Scientist: The target is an IrrE N-terminal-like domain-containing protein from Weissella.

Target sequence: MIQTVISKLNSIARQCGIVIIKVNAGIHDPDVAIVEDKVIFMNVSFKTKFSYAFRLAHELAHLIDGDTGSQGVYAFSPYSKKIEERHAHEFALNFLAALFFQDTPVEYRNYVNFMDVLGLPAYFEDMSREAVMQV

Starting minibinder: MSEPEKLIKEAKEAFERLVEALGKDPDATLDNEGLLYDLIVLAEYRDKYRAGEATKKDFKKFKKALKRVKEAVKEAEELAAQ

Folding the sequences together gives this model.
Amino acid sequence: MIQTVISKLNSIARQCGIVIIKVNAGIHDPDVAIVEDKVIFMNVSFKTKFSYAFRLAHELAHLIDGDTGSQGVYAFSPYSKKIEERHAHEFALNFLAALFFQDTPVEYRNYVNFMDVLGLPAYFEDMSREAVMQV
Amino acid sequence: MSEPEKLIKEAKEAFERLVEALGKDPDATLDNEGLLYDLIVLAEYRDKYRAGEATKKDFKKFKKALKRVKEAVKEAEELAAQ
């Protein structure tokens, strides 16, 4: 499941002209999206409970709406209250939920397992439930 | 052309080389603890300069980050040549 999701995220990035680069940086260095250049740097050493898949989907959200960004660079900031960060969370969760549940009848969709696999804390519960139910 | 404009061009060229070198092999990873912060500094300075908001202090920080990123480009190209 999760490897298939990552493969699909990589495929969407390629279709959008987005380059994903993995680096071993500091354990506190967040992933970085650079809007003008359509590049995402994923820190594989990043010490965080958020899964690689969620972090990548979140940064992809910033670039897929690439002509709308008020900032030229985004660092992964999961608890930011900025409206752009909320929109990126919603985009990422909706996209990931579709990948997880496109073939799953609504009564079998386990949003708690979805959150666990993606490393999402309780803060994300309402957004996750909504994303999973509306697939 | 001013020094900031010249160095912003150099930063763009260094960034393009970095992406080309590291983008060739998605399984190869560069080890560089400060790289992501330096890339943020480069991108933020570019935006501040274009907005007319860049200070002399911002430029100093940008030059230091650019020097380190140029070193990272050499490392990335060596990795890609393996």
């Amino acid at each position: 499941m999760i490897q298939t999701v990552i493969s699909k995220l990589n495929s969407i990035a390629r279709q959008c002209g987005i380059v994903i680069i993995k680096v071993n940086a500091g354990i506190h260095d967040p992933d970085v999206a650079i809007v003008e250049d359509k590049v995402i740097f994923m820190n594989v050493s990043f010490k965080t409970k958020f899964s690689y898949a969620f972090r990548l989907a979140h940064e992809l959200a910033h670039l897929i709406d690439g002509d709308t960004g008020s900032q030229g660079v985004y660092a992964f900031s999961p608890y930011s209250k900025k409206i752009e960060e909320r929109h990126a969370h919603e985009f990422a969760l909706n996209f990931l939920a579709a990948l997880f549940f496109q073939d799953t009848p609504v009564e079998y969709r386990n949003y708690v397992n979805f959150m666990d696999v993606l490393g999402l804390p309780a803060y994300f519960e309402d957004m996750s439930r909504e994303a999973v139910m509306q697939v | 052309m001013s020094e900031p404009e010249k160095l912003i061009k150099e930063a763009k060229e260094a960034f393009e080389r970095l992406v080309e070198a590291l983008g060739k092999d998605p399984d190869a990873t560069l080890d560089n603890e400060g790289l992501l912060y330096d890339l943020i500094v480069l991108a933020e300075y570019r935006d501040k300069y274009r907005a007319g908001e860049a200070t002399k202090k911002d430029f100093k920080k940008f030059k230091k980050a650019l020097k380190r990123v140029k070193e990272a480009v050499k490392e990335a190209e060596e990795l890609a040549a393996q």

Colleague: All structures and effects on binding here are computed, not measured.

Scientist: What does R46H do in the binder's second helix?

Colleague: Predicted binding is about unchanged. The arginine forms salt bridges with target E36 and D37, whereas histidine only grazes E36, and binder R50 loses its bridge to E36 too. These charge pairs seem to add little. The starting design remains the current lead.

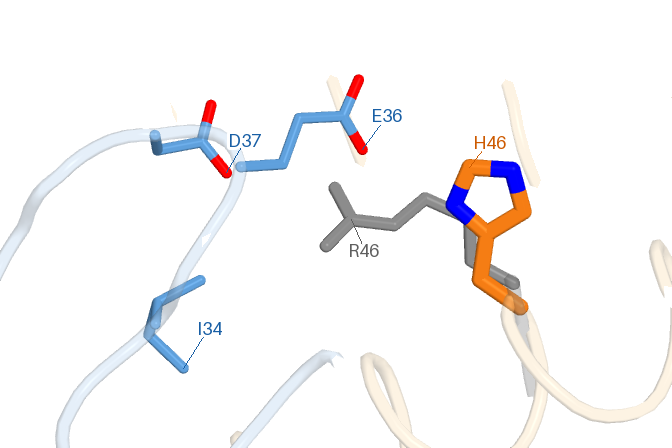
R46H beside target I34, E36 and D37, with the old side chain gray, the new one orange and target residues blue. Only one of the repeated predictions is pictured each time, with dashes for its possible hydrogen bonds; the text counts only contacts that most of the models share.

Scientist: And T29Y, in the binder's loop?

Colleague: The modelled interface deteriorates. Threonine rests against target K22 and hydrogen-bonds to N24; tyrosine touches both without that bond. Binder D31 and L35 gain contacts, but F15 and V19 in the first helix lose hydrophobic ones, which may outweigh the gains.

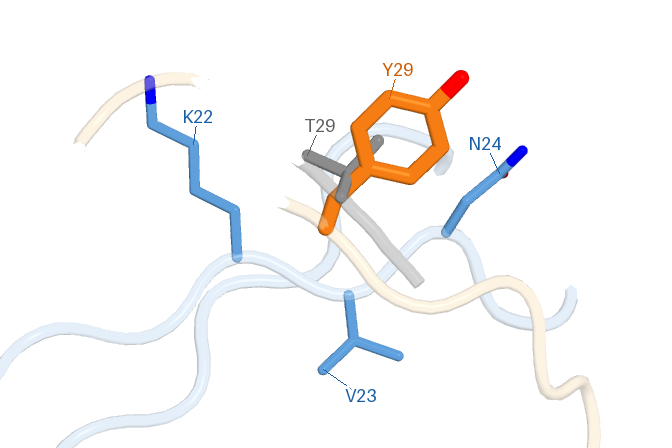
T29Y with target K22, V23 and N24.

Scientist: How does E44I fare in the second helix?

Colleague: It reduces predicted binding. Either side chain only brushes target V73, so isoleucine finds little to bury itself against. Binder D47 also loses its hydrogen bond to the backbone of target G72.

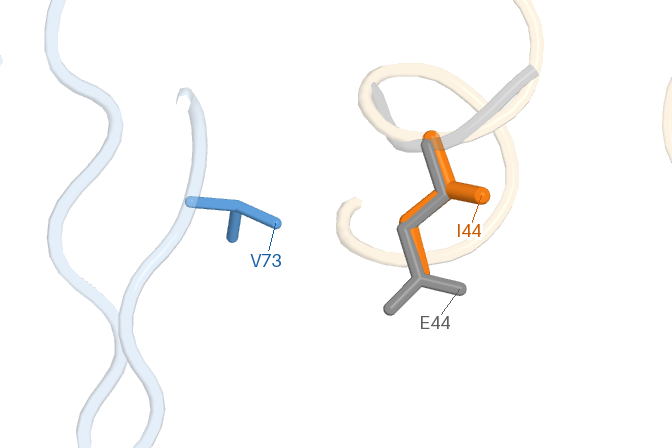
E44I near target V73.

Scientist: What about L18W in the first helix?

Colleague: Predicted binding falls. Tryptophan meets target F41 as leucine does, but binder V19 loses contact with target V39. The larger ring may disturb how the helix sits.

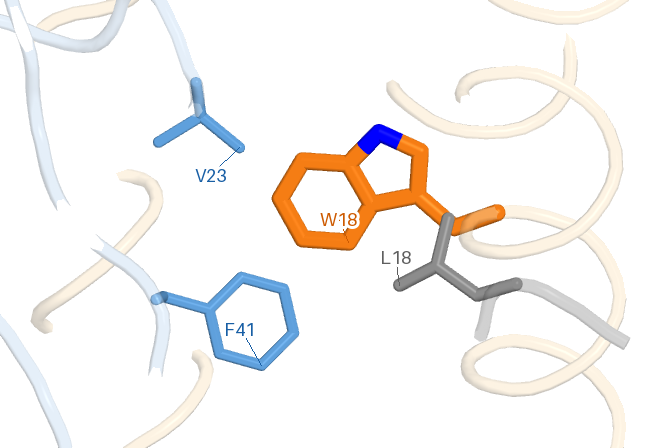
L18W with target V23 and F41.

Scientist: And F15H, a turn earlier?

Colleague: That mutant has a poorer modelled interface. Phenylalanine lies against target I34, D37, V39 and F41. Histidine keeps D37 and F41 and hydrogen-bonds to D37, while binder V19 parts from target V39. A polar bond apparently cannot replace the lost hydrophobic contact.

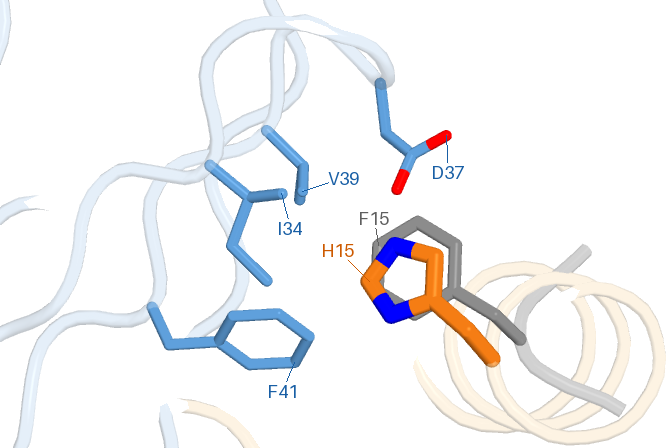
F15H among target I34, D37, V39 and F41.

Scientist: What happens with Y37H in the second helix?

Colleague: Predicted binding holds about level, and the change is not kept. Tyrosine leans on target D29, while histidine has no lasting partner, suggesting that this contact is dispensable.

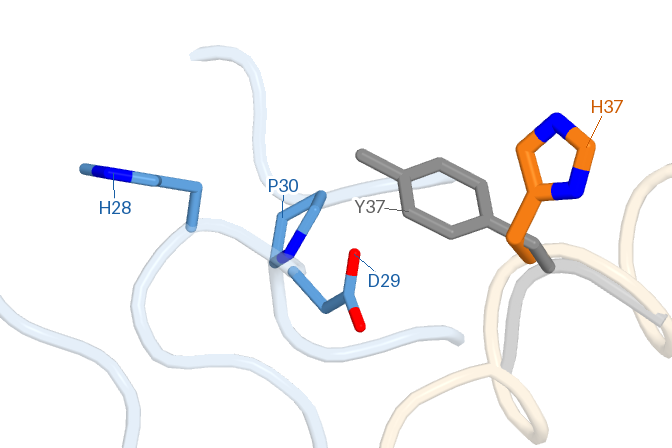
Y37H near target H28, D29 and P30.

Scientist: And L39G in the same helix?

Colleague: The modelled interface worsens. Leucine sits against target F41; glycine, lacking a side chain, scarcely reaches target I34. Binder L18, L30 and E33 gain contacts, but F15 and V19 lose some. Leucine probably supports the surrounding hydrophobic cluster, and glycine may also loosen the helix.

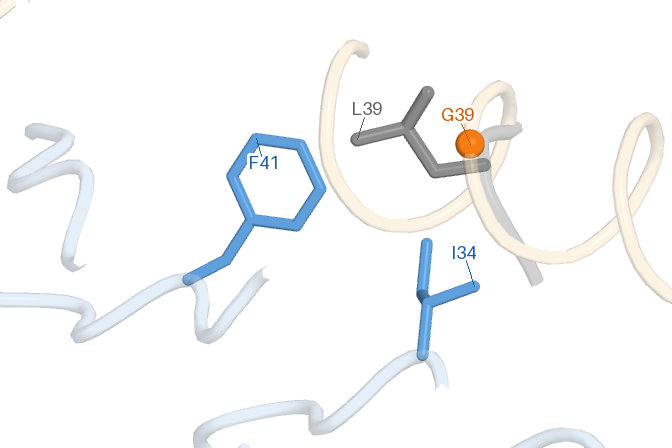
L39G with target I34 and F41.

Scientist: Back at binder position 44, what does E44Y give?

Colleague: Reduced predicted binding. Tyrosine, like glutamate, hardly meets target V73, so the contacts do not explain it. Neither a branched nor an aromatic replacement helps at this peripheral position.

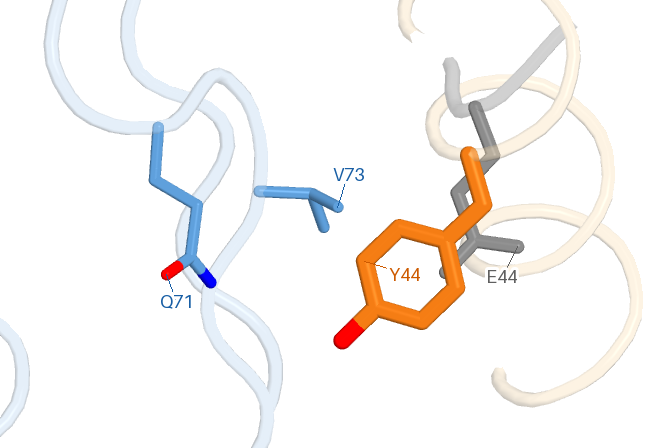
E44Y near target Q71 and V73.

Scientist: How about L36E, early in the second helix?

Colleague: The modelled interface deteriorates sharply. Leucine nestles among target V23, A25, F41 and N43, while glutamate contacts V23, V32 and F41. Placing a charge among those nonpolar groups is probably costly. Binder D47 also loses its bond to target G72 and approaches the like-charged target E36, and binder V19 loses target V39.

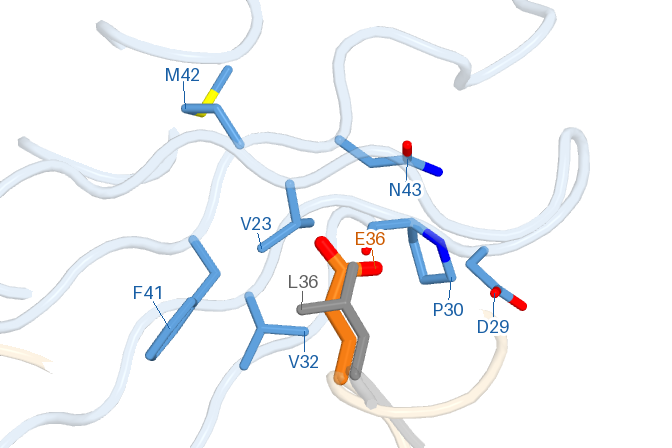
L36E with target residues including V23, V32, F41 and N43.

Scientist: What does reversing a charge with R50D do, farther along that helix?

Colleague: It leaves predicted binding essentially unchanged, so the current lead stands. Arginine's salt bridge to target E36 disappears, and aspartate makes no consistent contact. Water competes well for exposed charges, which may explain why the bridge counts for little.

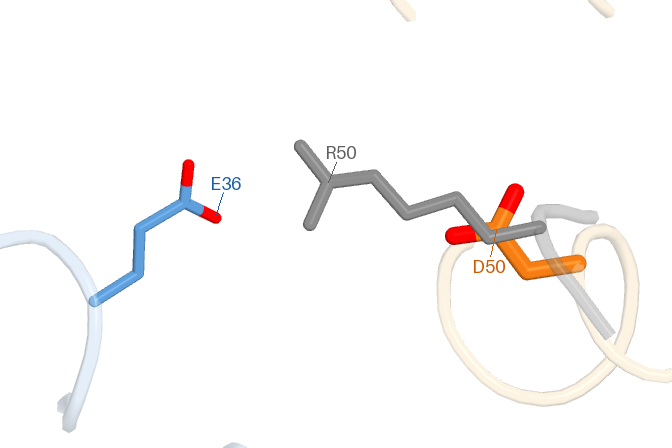
R50D beside target E36.

Scientist: And L39D?

Colleague: Predicted binding is greatly reduced. This mutant cannot be placed reliably on the target, so its contacts are unknown. Given the glycine result, the likely reason is that target F41 needs leucine's nonpolar surface, and a charge suits it even less than a gap.

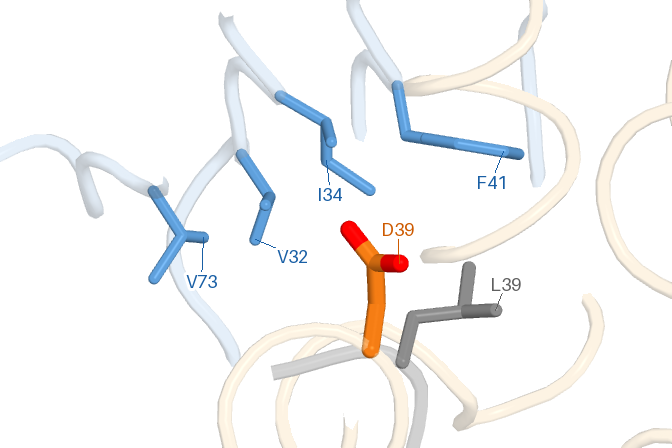
L39D superimposed on the earlier design's pose, with target V32, I34, F41 and V73.

Scientist: What about V19L in the binder's first helix?

Colleague: The modelled interface gets worse. Leucine retains valine's contacts with target I21 and V39 and adds the target's own V19. The contacts offer no explanation, though they show that touching more residues need not help.

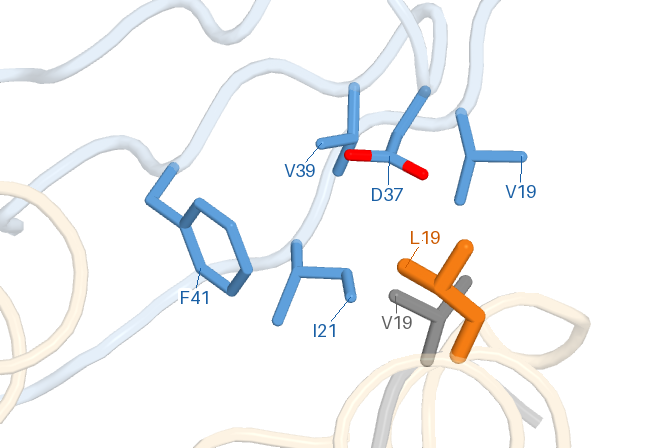
Binder V19L with target V19, I21 and V39.

Scientist: How does F15W compare with the current lead?

Colleague: Its predicted binding is lower. Tryptophan keeps target I34 and D37 and hydrogen-bonds to D37, but gives up V39 and F41. Binder Y37 picks up target H28. As with histidine, the new bond seems not to make up for a poorer hydrophobic fit.

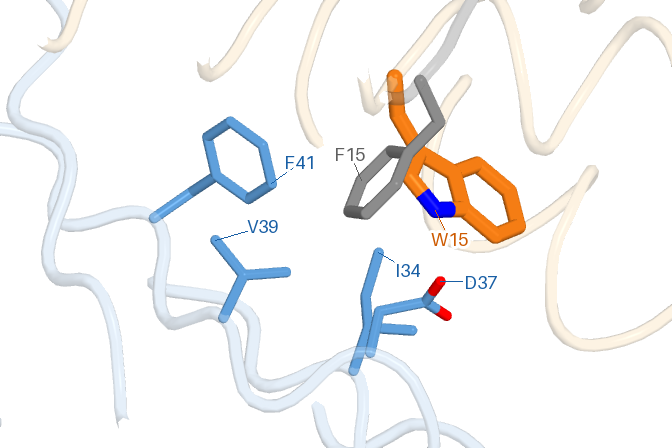
F15W among target I34, D37, V39 and F41.

Scientist: And F15L?

Colleague: Predicted binding improves greatly, and this mutant becomes the current lead. Leucine holds target I34, D37 and F41 and drops V39, so added contacts are not the reason. A smaller, flexible, wholly nonpolar side chain may fit this patch more comfortably than any of the rings.

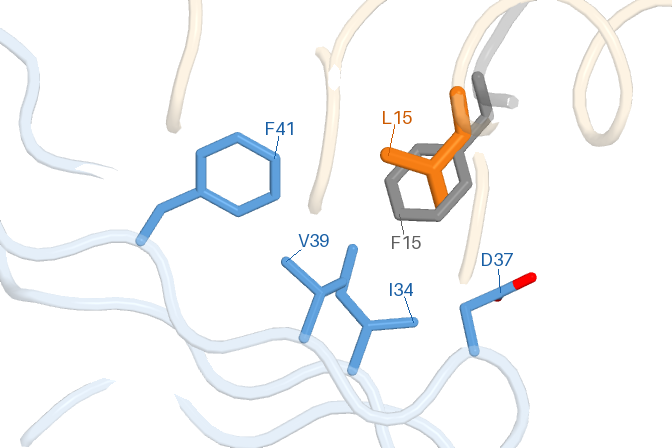
F15L among target I34, D37, V39 and F41.

Scientist: With L15 in place, what does P26Y do in the loop?

Colleague: The modelled interface deteriorates. Neither residue has a steady target partner, but binder L36 loses a contact with target V32. The effect may be indirect, with proline's rigidity helping to shape the loop.

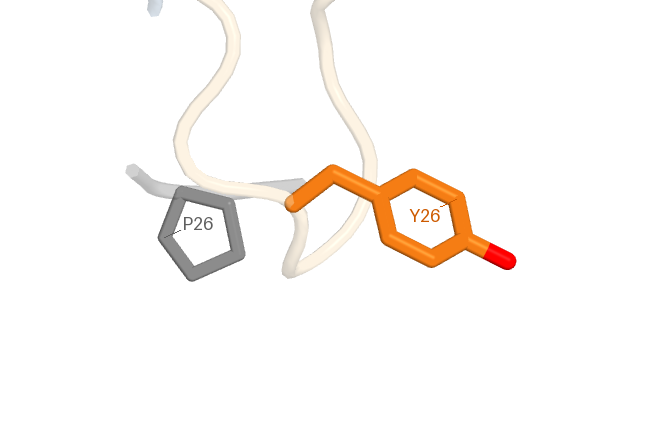
Close-up of the binder change P26Y.

Scientist: And D31L, also in the loop?

Colleague: Predicted binding stays much the same, so D31 remains. Aspartate hydrogen-bonds to target N24; leucine bonds to it backbone to backbone and touches target V23. Binder L30 and N32 lose their backbone bonds to N24, and L36 loses V23, while binder A28 engages target K22 through N24. The loop appears to trade one arrangement for a comparable one.

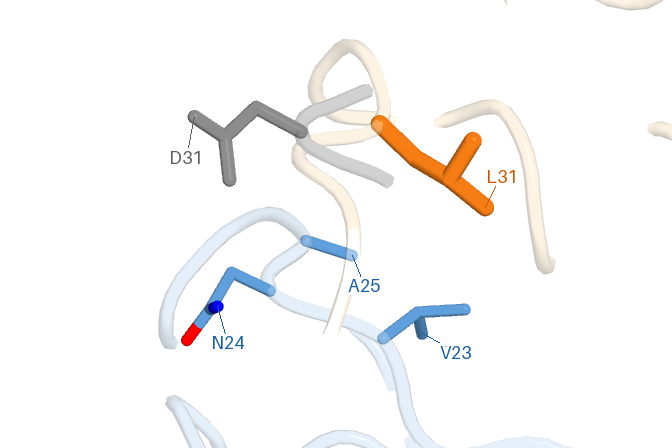
D31L with target V23, N24 and A25.

Scientist: What comes of V19K in the first helix?

Colleague: The modelled interface improves, so the current lead now carries F15L and V19K. Lysine keeps valine's contacts with target V19 and V39, loses I21, and hydrogen-bonds to the backbone of target D37. Its hydrocarbon stem plausibly preserves packing while its tip makes a bond that valine and leucine cannot, although leucine was assessed alongside F15.

Elsewhere, binder P26 and L30 gain backbone bonds to target K22, E33 and L36 shed contacts, and binder E16 comes near the like-charged target D37.

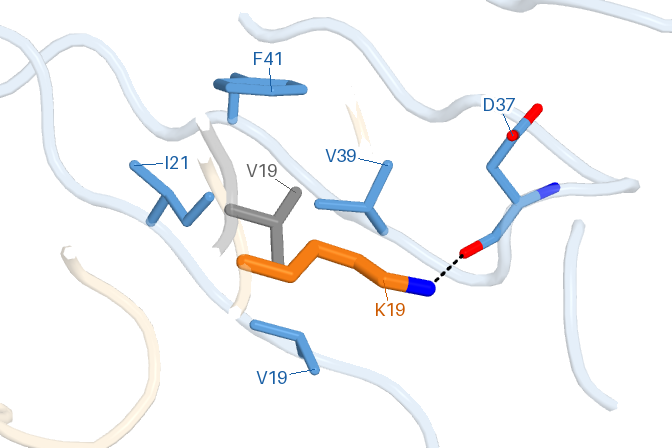
Binder V19K with target V19, I21, D37 and V39.

Scientist: What about T29D in the loop?

Colleague: There is no appreciable shift in predicted binding, and threonine stays. In the current lead it lies along target K22, V23 and N24, whereas aspartate merely skims K22 and V44. Binder L30 loses its backbone bond to K22, perhaps offset by binder E33 and L36 regaining target G26 and V23.

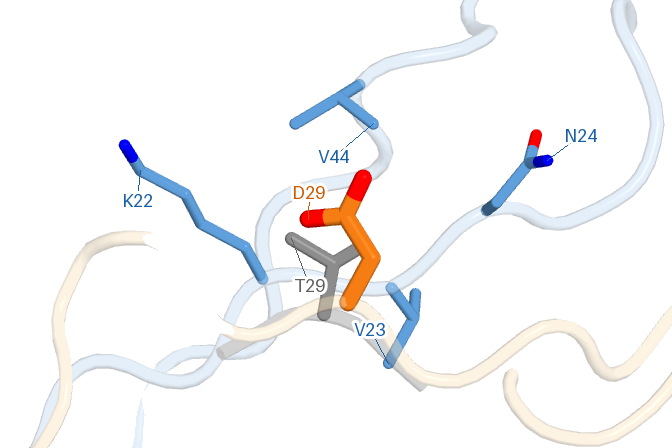
T29D with target K22, V23, N24 and V44.

Scientist: And T29Y on this background?

Colleague: Predicted binding is about unchanged, and the current lead is retained. Of threonine's partners, tyrosine keeps only target K22, while binder L36 regains target V23. The same change harms the starting design's modelled interface, possibly because there it also costs first-helix contacts.

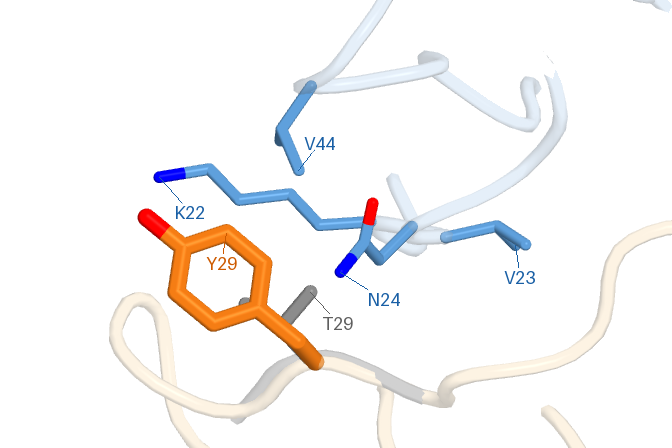
T29Y with target K22, V23, N24 and V44.

Scientist: Which design ranks highest overall?

Colleague: The one with F15L and V19K. Its predicted binding is far better than the start's, and its interface is modelled with confidence.

Final sequence: MSEPEKLIKEAKEALERLKEALGKDPDATLDNEGLLYDLIVLAEYRDKYRAGEATKKDFKKFKKALKRVKEAVKEAEELAAQ

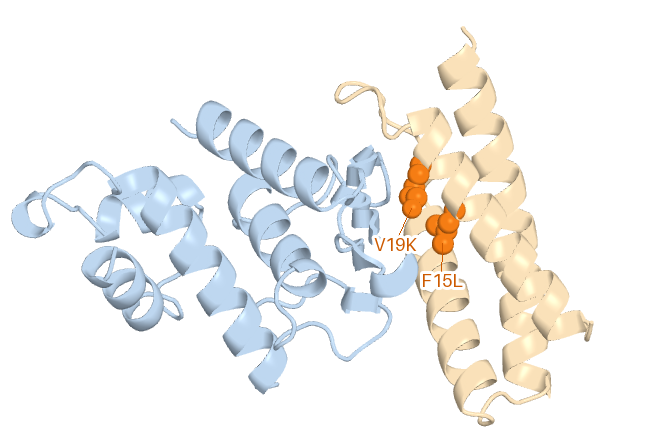
The final complex, with the target pale blue, the binder pale orange and the changed side chains, L15 and K19, as orange spheres.

Scientist: So what does this target want from a binder?

Colleague: The predictions favor moderately sized nonpolar side chains against the target's strands, with binder leucines 15, 18, 36 and 39 gathered around target F41. At binder position 19 they favor lysine, which both packs and reaches the backbone of target D37. The binder loop hydrogen-bonds to target K22 and N24 and tolerates some variation at 31 and, depending on background, 29. Binder Y37, R46 and R50 each appear replaceable.

They argue against rings at binder position 15, tryptophan at 18, leucine at 19, glycine at 39, and bulky replacements for P26 or E44. Above all, they favor keeping negative charge out of positions 36 and 39.